# A helical minibinder against a 4Fe-4S dicluster protein

The starting design is an 81-residue minibinder with four helices, set against a 4Fe-4S dicluster domain-containing protein.

Target sequence: MPSKKLPKIDTELCIGCGHCIMACPLGVLKLENKKSVVIAPEKCDSEGRCIAACPMHAIAHLEDKEY

Starting binder: SLRDDLRDLRDLFARLAVEDSKEEQFMLYVRKAVPIRRIYLLAKNSESIMNFIYDMGEAHDYKESAPSFIRLIDALILQNN

All structures and binding outcomes here are computed by a model, and none is measured.

Helix 2 supplies the longest stretch of interface. Its F26, Y29 and V30 cover a helical patch formed by target M22, A23, R49 and A52. Farther along, binder A33, I36 and R37 surround target P55, and binder Y40 meets target I15 and M56. On helix 3, binder I53 lies against target I15 and C17, Y54 reaches target K34, and G57 forms a backbone-to-backbone hydrogen bond with target C17.

Between these helices sits target H19, flanked by binder I36 and M56 and hydrogen-bonded to binder K32 and to Y62 of helix 4. Each candidate is made from the incumbent, the best design so far, and compared with it.

## Around target H19 and M22

Once I36Q+M56S is introduced, binding is expected to decrease sharply. In the incumbent, binder I36 touches target H19 and P55, and binder M56 also leans on that histidine. The candidate has no reliable docked arrangement. Exchanging these nonpolar side chains for a polar amide and a small alcohol plausibly strips the ring of its hydrophobic surround. The starting design stays.

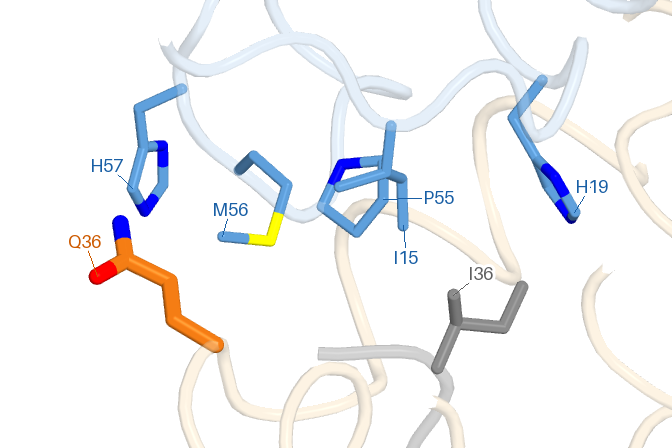
I36Q overlaid on the earlier pose near target H19 and P55, with the old side chain gray, the new one orange and target residues blue. Here and below, any dashes link polar atoms that lie close in one sampled model; the text follows the consensus of the predictions, so the two can differ.

For E58F+A59M+D61E, predicted binding is lower. At the end of helix 3, binder E58 only grazes target L31, whereas F58 spreads over target C17, G18, M22 and L31. In the following loop, binder M59 remains marginal and E61 makes no lasting contact. Despite some gains elsewhere, binder I53 leaves target I15 and C17, and binder K32 no longer rests against target H19. The new contacts may come at the cost of more useful ones, and the mutations are dropped.

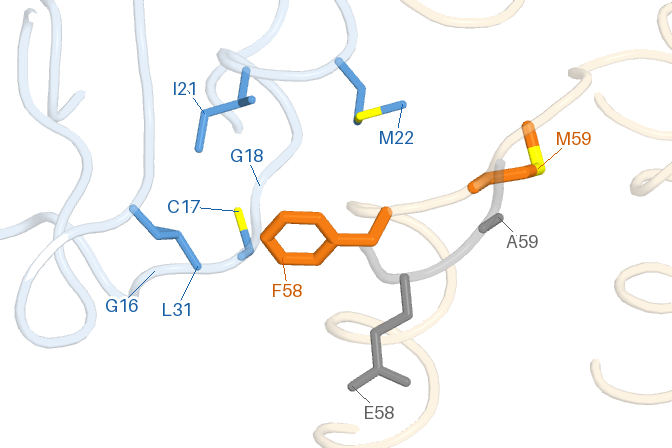
E58F and A59M near target C17, M22 and L31, with the old binder overlaid on the new pose.

Next comes A33V+Y62R, predicted to be a far looser binder. In the incumbent, binder A33 sits against target P55, while binder Y62 covers target H19 and M22 and hydrogen-bonds to H19 and the C17 backbone. The model cannot place the candidate with confidence. A branched valine may crowd the proline, or a flexible, charged arginine may be a poor substitute for the ring. Neither is kept.

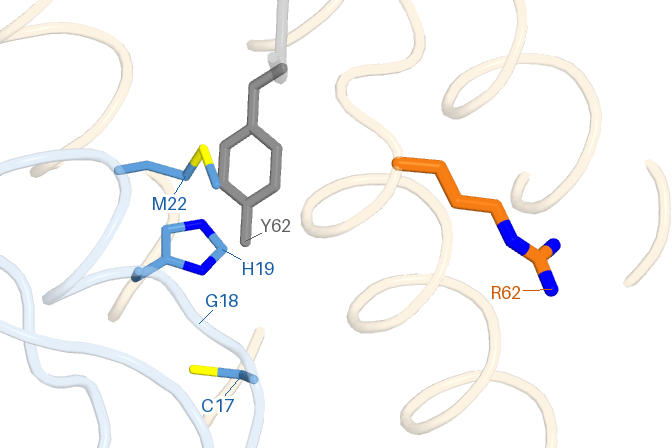
Y62R overlaid on the earlier pose beside target C17, H19 and M22.

K32N+A59N yields a binder predicted to grip the target more firmly. Binder N32 keeps the lysine's hydrogen bond and close contact with target H19, and binder N59 skims target M22 as the alanine did. A short, neutral amide could hold the histidine with less loss of flexibility, though the unchanged contacts do not establish a cause. This candidate becomes the incumbent.

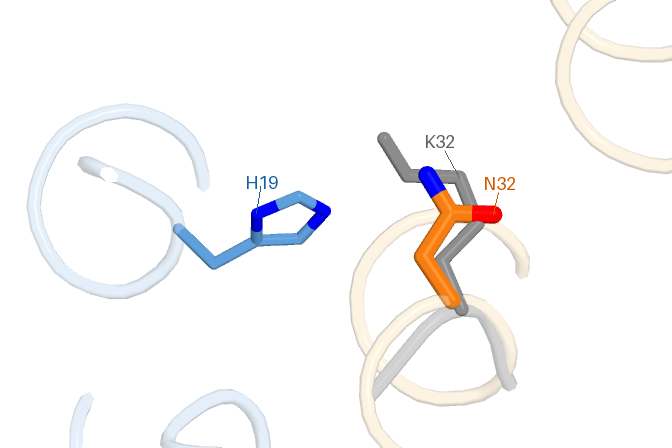
K32N beside target H19.

## The target loops at I15 and P55

The A33K+Y40E+N59Y change is predicted to hurt binding severely. It puts a long, charged side chain where binder A33 meets target P55, a carboxylate where binder Y40 covers target I15 and M56, and a large ring in the binder loop. No dependable complex emerges. Charges are costly to bury against nonpolar partners, which offers a likely explanation, and the incumbent stands.

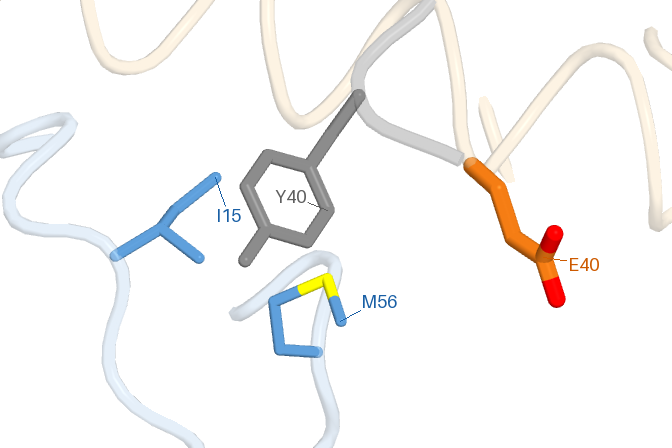
Y40E overlaid on the earlier pose next to target I15 and M56.

When Y54W+Y62H+Q79L is modeled, the complex is stabilized. Binder W54 retains the contact with target K34 and adds a hydrogen bond to the target I15 backbone, as an indole NH is suited to do. Binder H62 stays against target M22 but gives up the tyrosine's hydrogen bonds, while binder Y29 picks up contact with target H19. Binder position 79, on helix 4, has no lasting target contact before or after. The tryptophan is an attractive explanation, but it is not tested alone. All three mutations are carried forward.

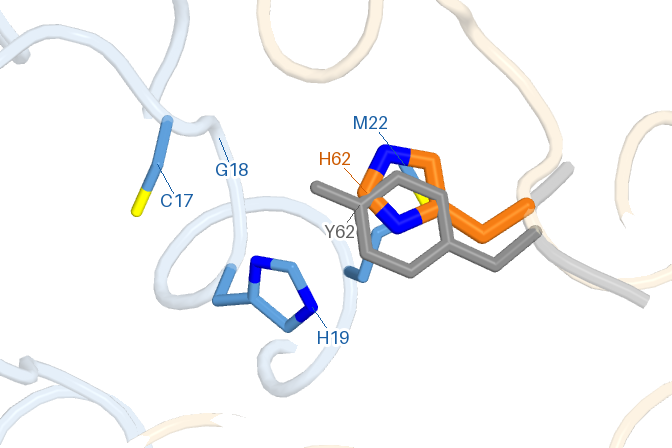
Y62H beside target C17, G18, H19 and M22.

With A33Y+M56V+H60M, binding is expected to fall steeply. Binder Y33 keeps target P55 and hydrogen-bonds to target H57, and M60, in the binder loop, reaches target I21. However, the shorter binder V56 loses target H19, as does binder N32, and binder V30 leaves target A52. Binder Y40 now engages the histidine instead. The pattern suggests a shifted interface whose new hydrogen bonds do not repay the losses, and the candidate is set aside.

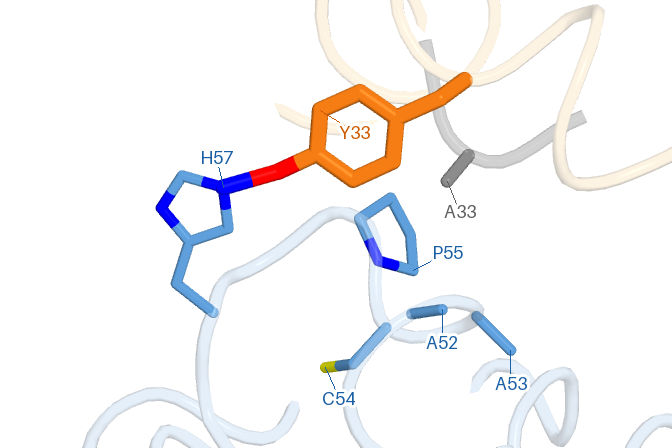
A33Y near target P55 and H57.

## The helical patch and the target C17 loop

For F26H+H60F, modeled binding is much lower. Binder F26 spans target A23 and R49, whereas the smaller, more polar H26 touches target A23 and A53. Binder F60 gains contact with target I21 and M22. Again binder Y40 bonds to target H19 while binder N32 lets go, and binder A33 also leaves target P55. Added contact from the loop seems unable to offset this rearrangement along helix 2. The incumbent remains.

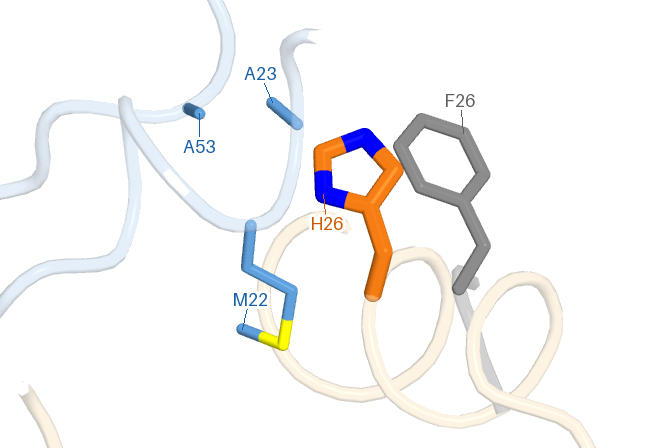
F26H near target M22, A23 and A53, with the old binder overlaid on the new pose.

The candidate N32Y+A33Q+G57V is computed to be a far looser binder. It enlarges binder N32 at target H19, A33 at target P55 and G57 at target C17, and its placement on the target becomes uncertain. Glycine lets backbones approach closely enough to hydrogen-bond, so valine may obstruct that approach, although the other mutations could also cause crowding. None is retained.

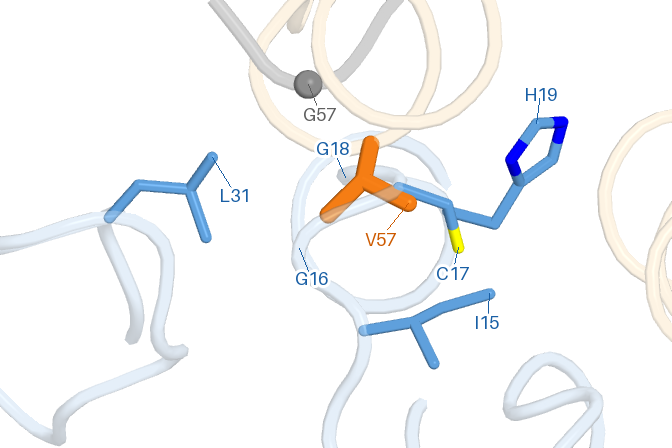
G57V overlaid on the earlier pose against target G16, C17 and G18.

F13N+L41H+M56F gives a binder expected to hold the target less firmly. On helix 1, binder N13 loses the phenylalanine's faint touch on target H19, while binder H41 on helix 2 just reaches target M56. Binder F56 still meets target H19, and binder W54 gains target G16. Yet the bond between binder G57 and target C17 disappears, binder I53 leaves target I15, and binder N32 loosens against the histidine. A rigid ring may fit less readily than flexible methionine. The incumbent is unchanged.

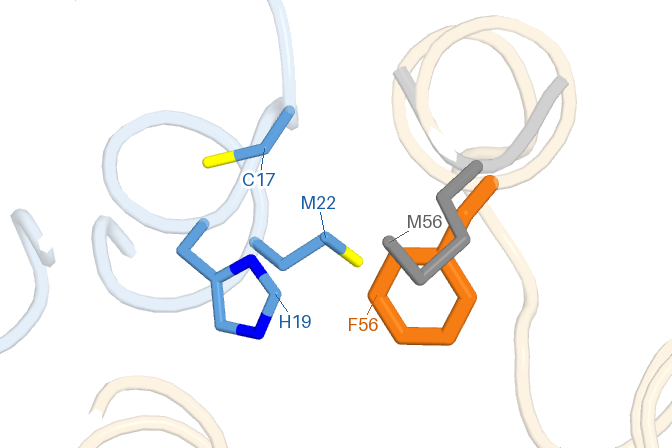
M56F among target C17, H19 and M22.

## The rim and the neighbors of target M22

The K22R+L42R change is predicted to hurt binding. Both positions lie on binder helix 2, and neither original side chain makes lasting contact with the target. Binder R22 only brushes target M22 and P25, and binder R42 remains out of reach. The contacts do not explain this loss, and the arginines are not adopted.

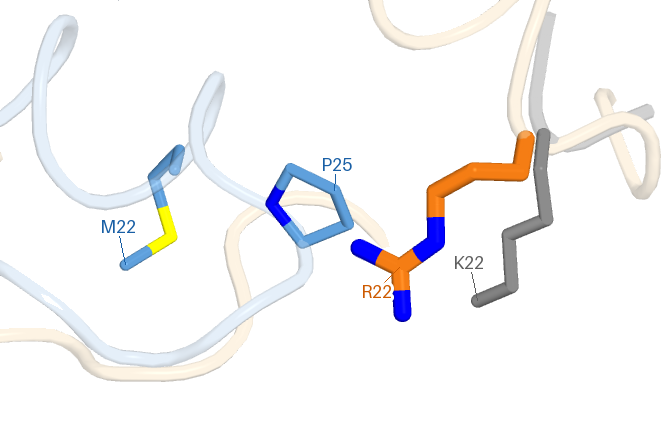
K22R near target M22 and P25.

When M56L+H60F+H62L is modeled, the complex is strongly destabilized. Binder L56 leaves target H19 and merely grazes target C17 and M22. Binder L62 keeps target M22, but binder F60 finds no stable partner. Although binder Y29 gains a hydrogen bond to target H19, binder N32 loses its own, and binder F26 and V30 lose target R49 and A52, respectively. Hydrophobicity alone appears insufficient at binder position 56, where methionine's unbranched reach may matter. The candidate is discarded.

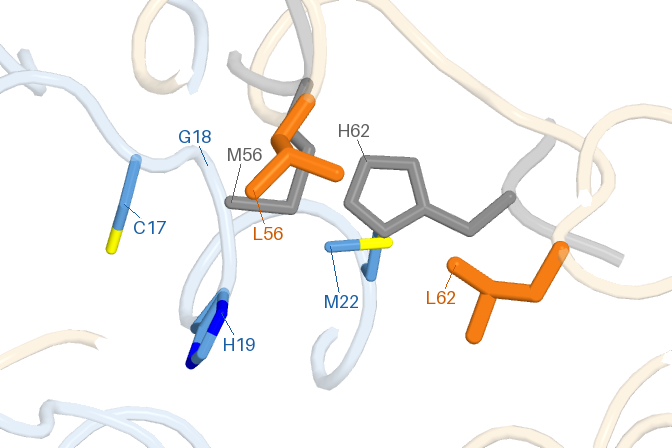
H62L and M56L around target C17, H19 and M22.

Once Y29W+W54Y+D61F is introduced, binding is expected to drop markedly. In the incumbent, binder Y29 lies against target H19 and M22, W54 bonds to the target I15 backbone, and D61 skirts target M22. The candidate finds no convincing seat. Earlier designs dock with tyrosine at binder position 54, so suspicion falls more on the added bulk at 29 or 61. The incumbent holds.

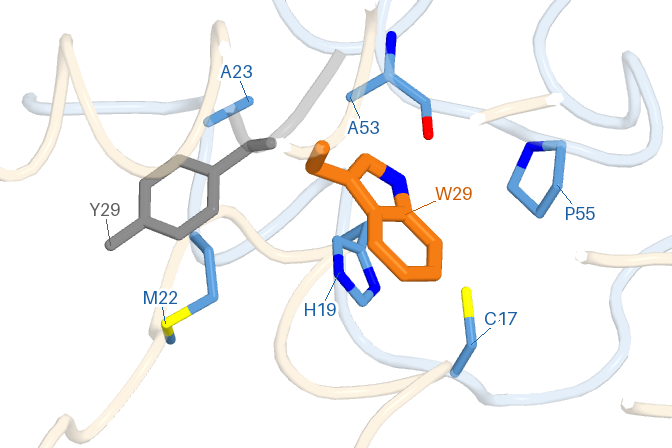
Y29W overlaid on the earlier pose near target H19, M22 and A23.

## Along binder helices 2 and 3

For F13D+R37Y+I53W, predicted binding is far lower. The mutations put a charge on binder helix 1 near target H19, remove the arginine that hydrogen-bonds to the target P55 backbone, and place an indole where binder I53 fits against target I15 and C17. The resulting complex is too uncertain to read. Crowding, a lost bond or disturbed binder folding could each contribute, and none of the mutations is kept.

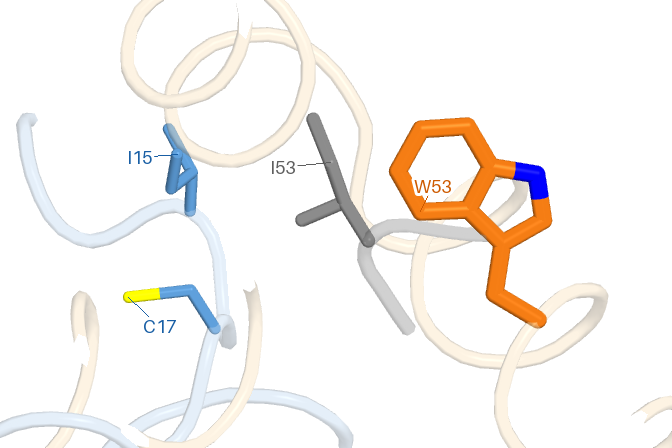
I53W overlaid on the earlier pose beside target I15 and C17.

F26Y+Y40F is evaluated next and is predicted to bind much more loosely. Binder position 26 gains a hydroxyl at the patch of target A23 and R49, and binder position 40 loses one beside target I15 and M56. Modest as these changes look, the model no longer docks the binder reliably. The added hydroxyl may be hard to accommodate, or the removed one may matter more than its contacts suggest. The incumbent stays.

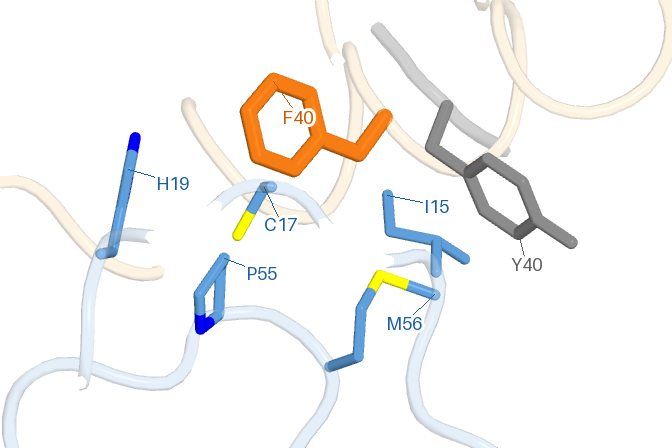
Y40F near target I15, H19 and M56.

E47D+N59A yields a binder computed to grip the target more firmly. Binder position 47, on helix 3, has no lasting target contact with either acid. Binder position 59 returns to its original alanine and still only skims target M22. The contacts leave the gain unexplained, though an effect on the binder's own conformation is possible. This candidate becomes the incumbent.

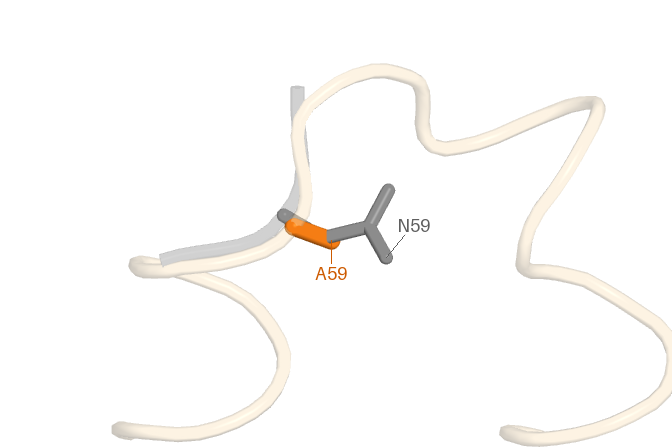
N59A, with no target residue close enough to be drawn.

The I36F+I53L+H60L change is predicted to hurt binding greatly. It alters binder I36 between target H19 and P55, binder I53 against target I15 and C17, and H60 in the loop near target M22. No trustworthy binding arrangement results. The replacements for the isoleucines are still nonpolar, which hints that shape matters at these sites. The mutations are left behind.

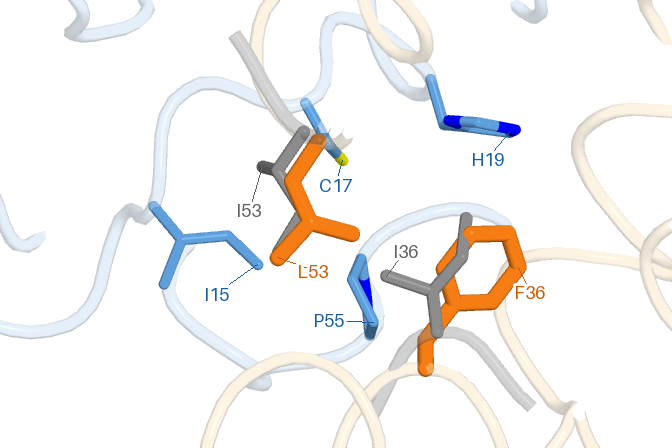
I36F and I53L overlaid on the earlier pose among target I15, C17, H19 and P55.

When F26Y+G57T is modeled, the complex is heavily destabilized. The hydroxyl again appears at binder position 26, facing target A23 and R49, and a branched side chain replaces the glycine that bonds to target C17. The binder's position is left unresolved. This echoes the earlier candidates carrying F26Y or G57V, without separating the two effects, and the incumbent is retained.

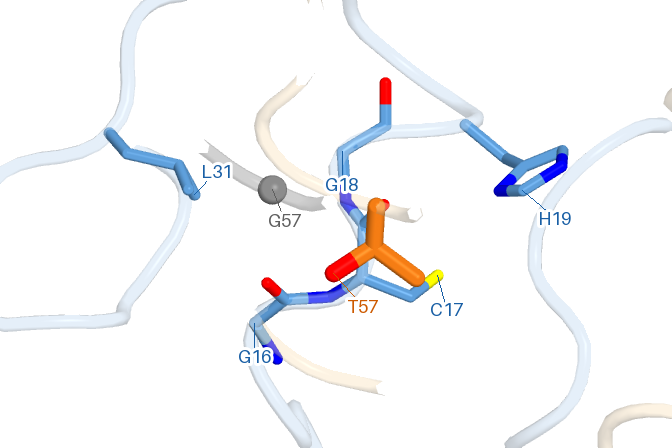
G57T overlaid on the earlier pose against target G16, C17 and G18.

## What the target wants from a binder

The best design is the one reached with E47D+N59A. It differs from the start by K32N+E47D+Y54W+Y62H+Q79L, has a confidently modeled interface, and is predicted to bind far better.

Final binder: SLRDDLRDLRDLFARLAVEDSKEEQFMLYVRNAVPIRRIYLLAKNSDSIMNFIWDMGEAHDHKESAPSFIRLIDALILLNN

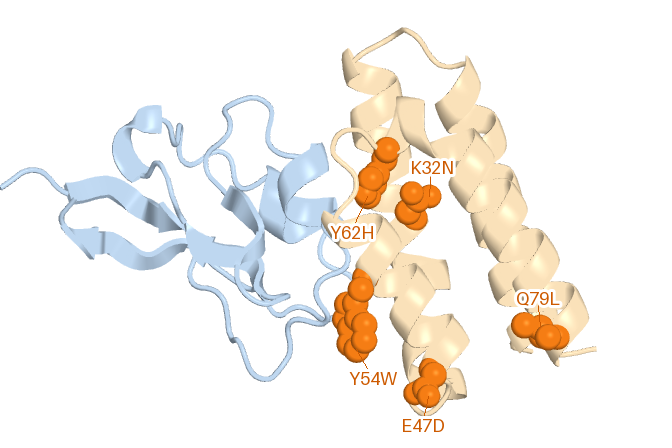
The final complex, with the target pale blue, the binder pale orange and side chains that differ from the start as orange spheres.

Because mutations are always tested in groups, the preferences at individual positions are inferences. The predictions favor enclosing target H19 with a short hydrogen-bonding amide at binder 32, isoleucine at 36 and methionine at 56, with histidine at 62 touching both target H19 and M22. On the target's helical patch they favor binder F26, Y29 and V30. Around target P55 they favor a small alanine at binder 33, supported by I36 and R37.

Near target I15 and C17, the predictions favor binder Y40 and I53 for nonpolar contact, tryptophan at 54 to bond to the target backbone and lie against target K34, and glycine at 57 for close backbone approach.

They disfavor enlarging binder 33 or 57, putting polar or charged groups in place of the nonpolar contacts, and even conservative substitutions at 26 or 56. Extra hydrophobic bulk at binder 58 to 61 appears only in candidates predicted to bind more weakly, so the predictions favor preserving the central fit over adding contacts at the rim.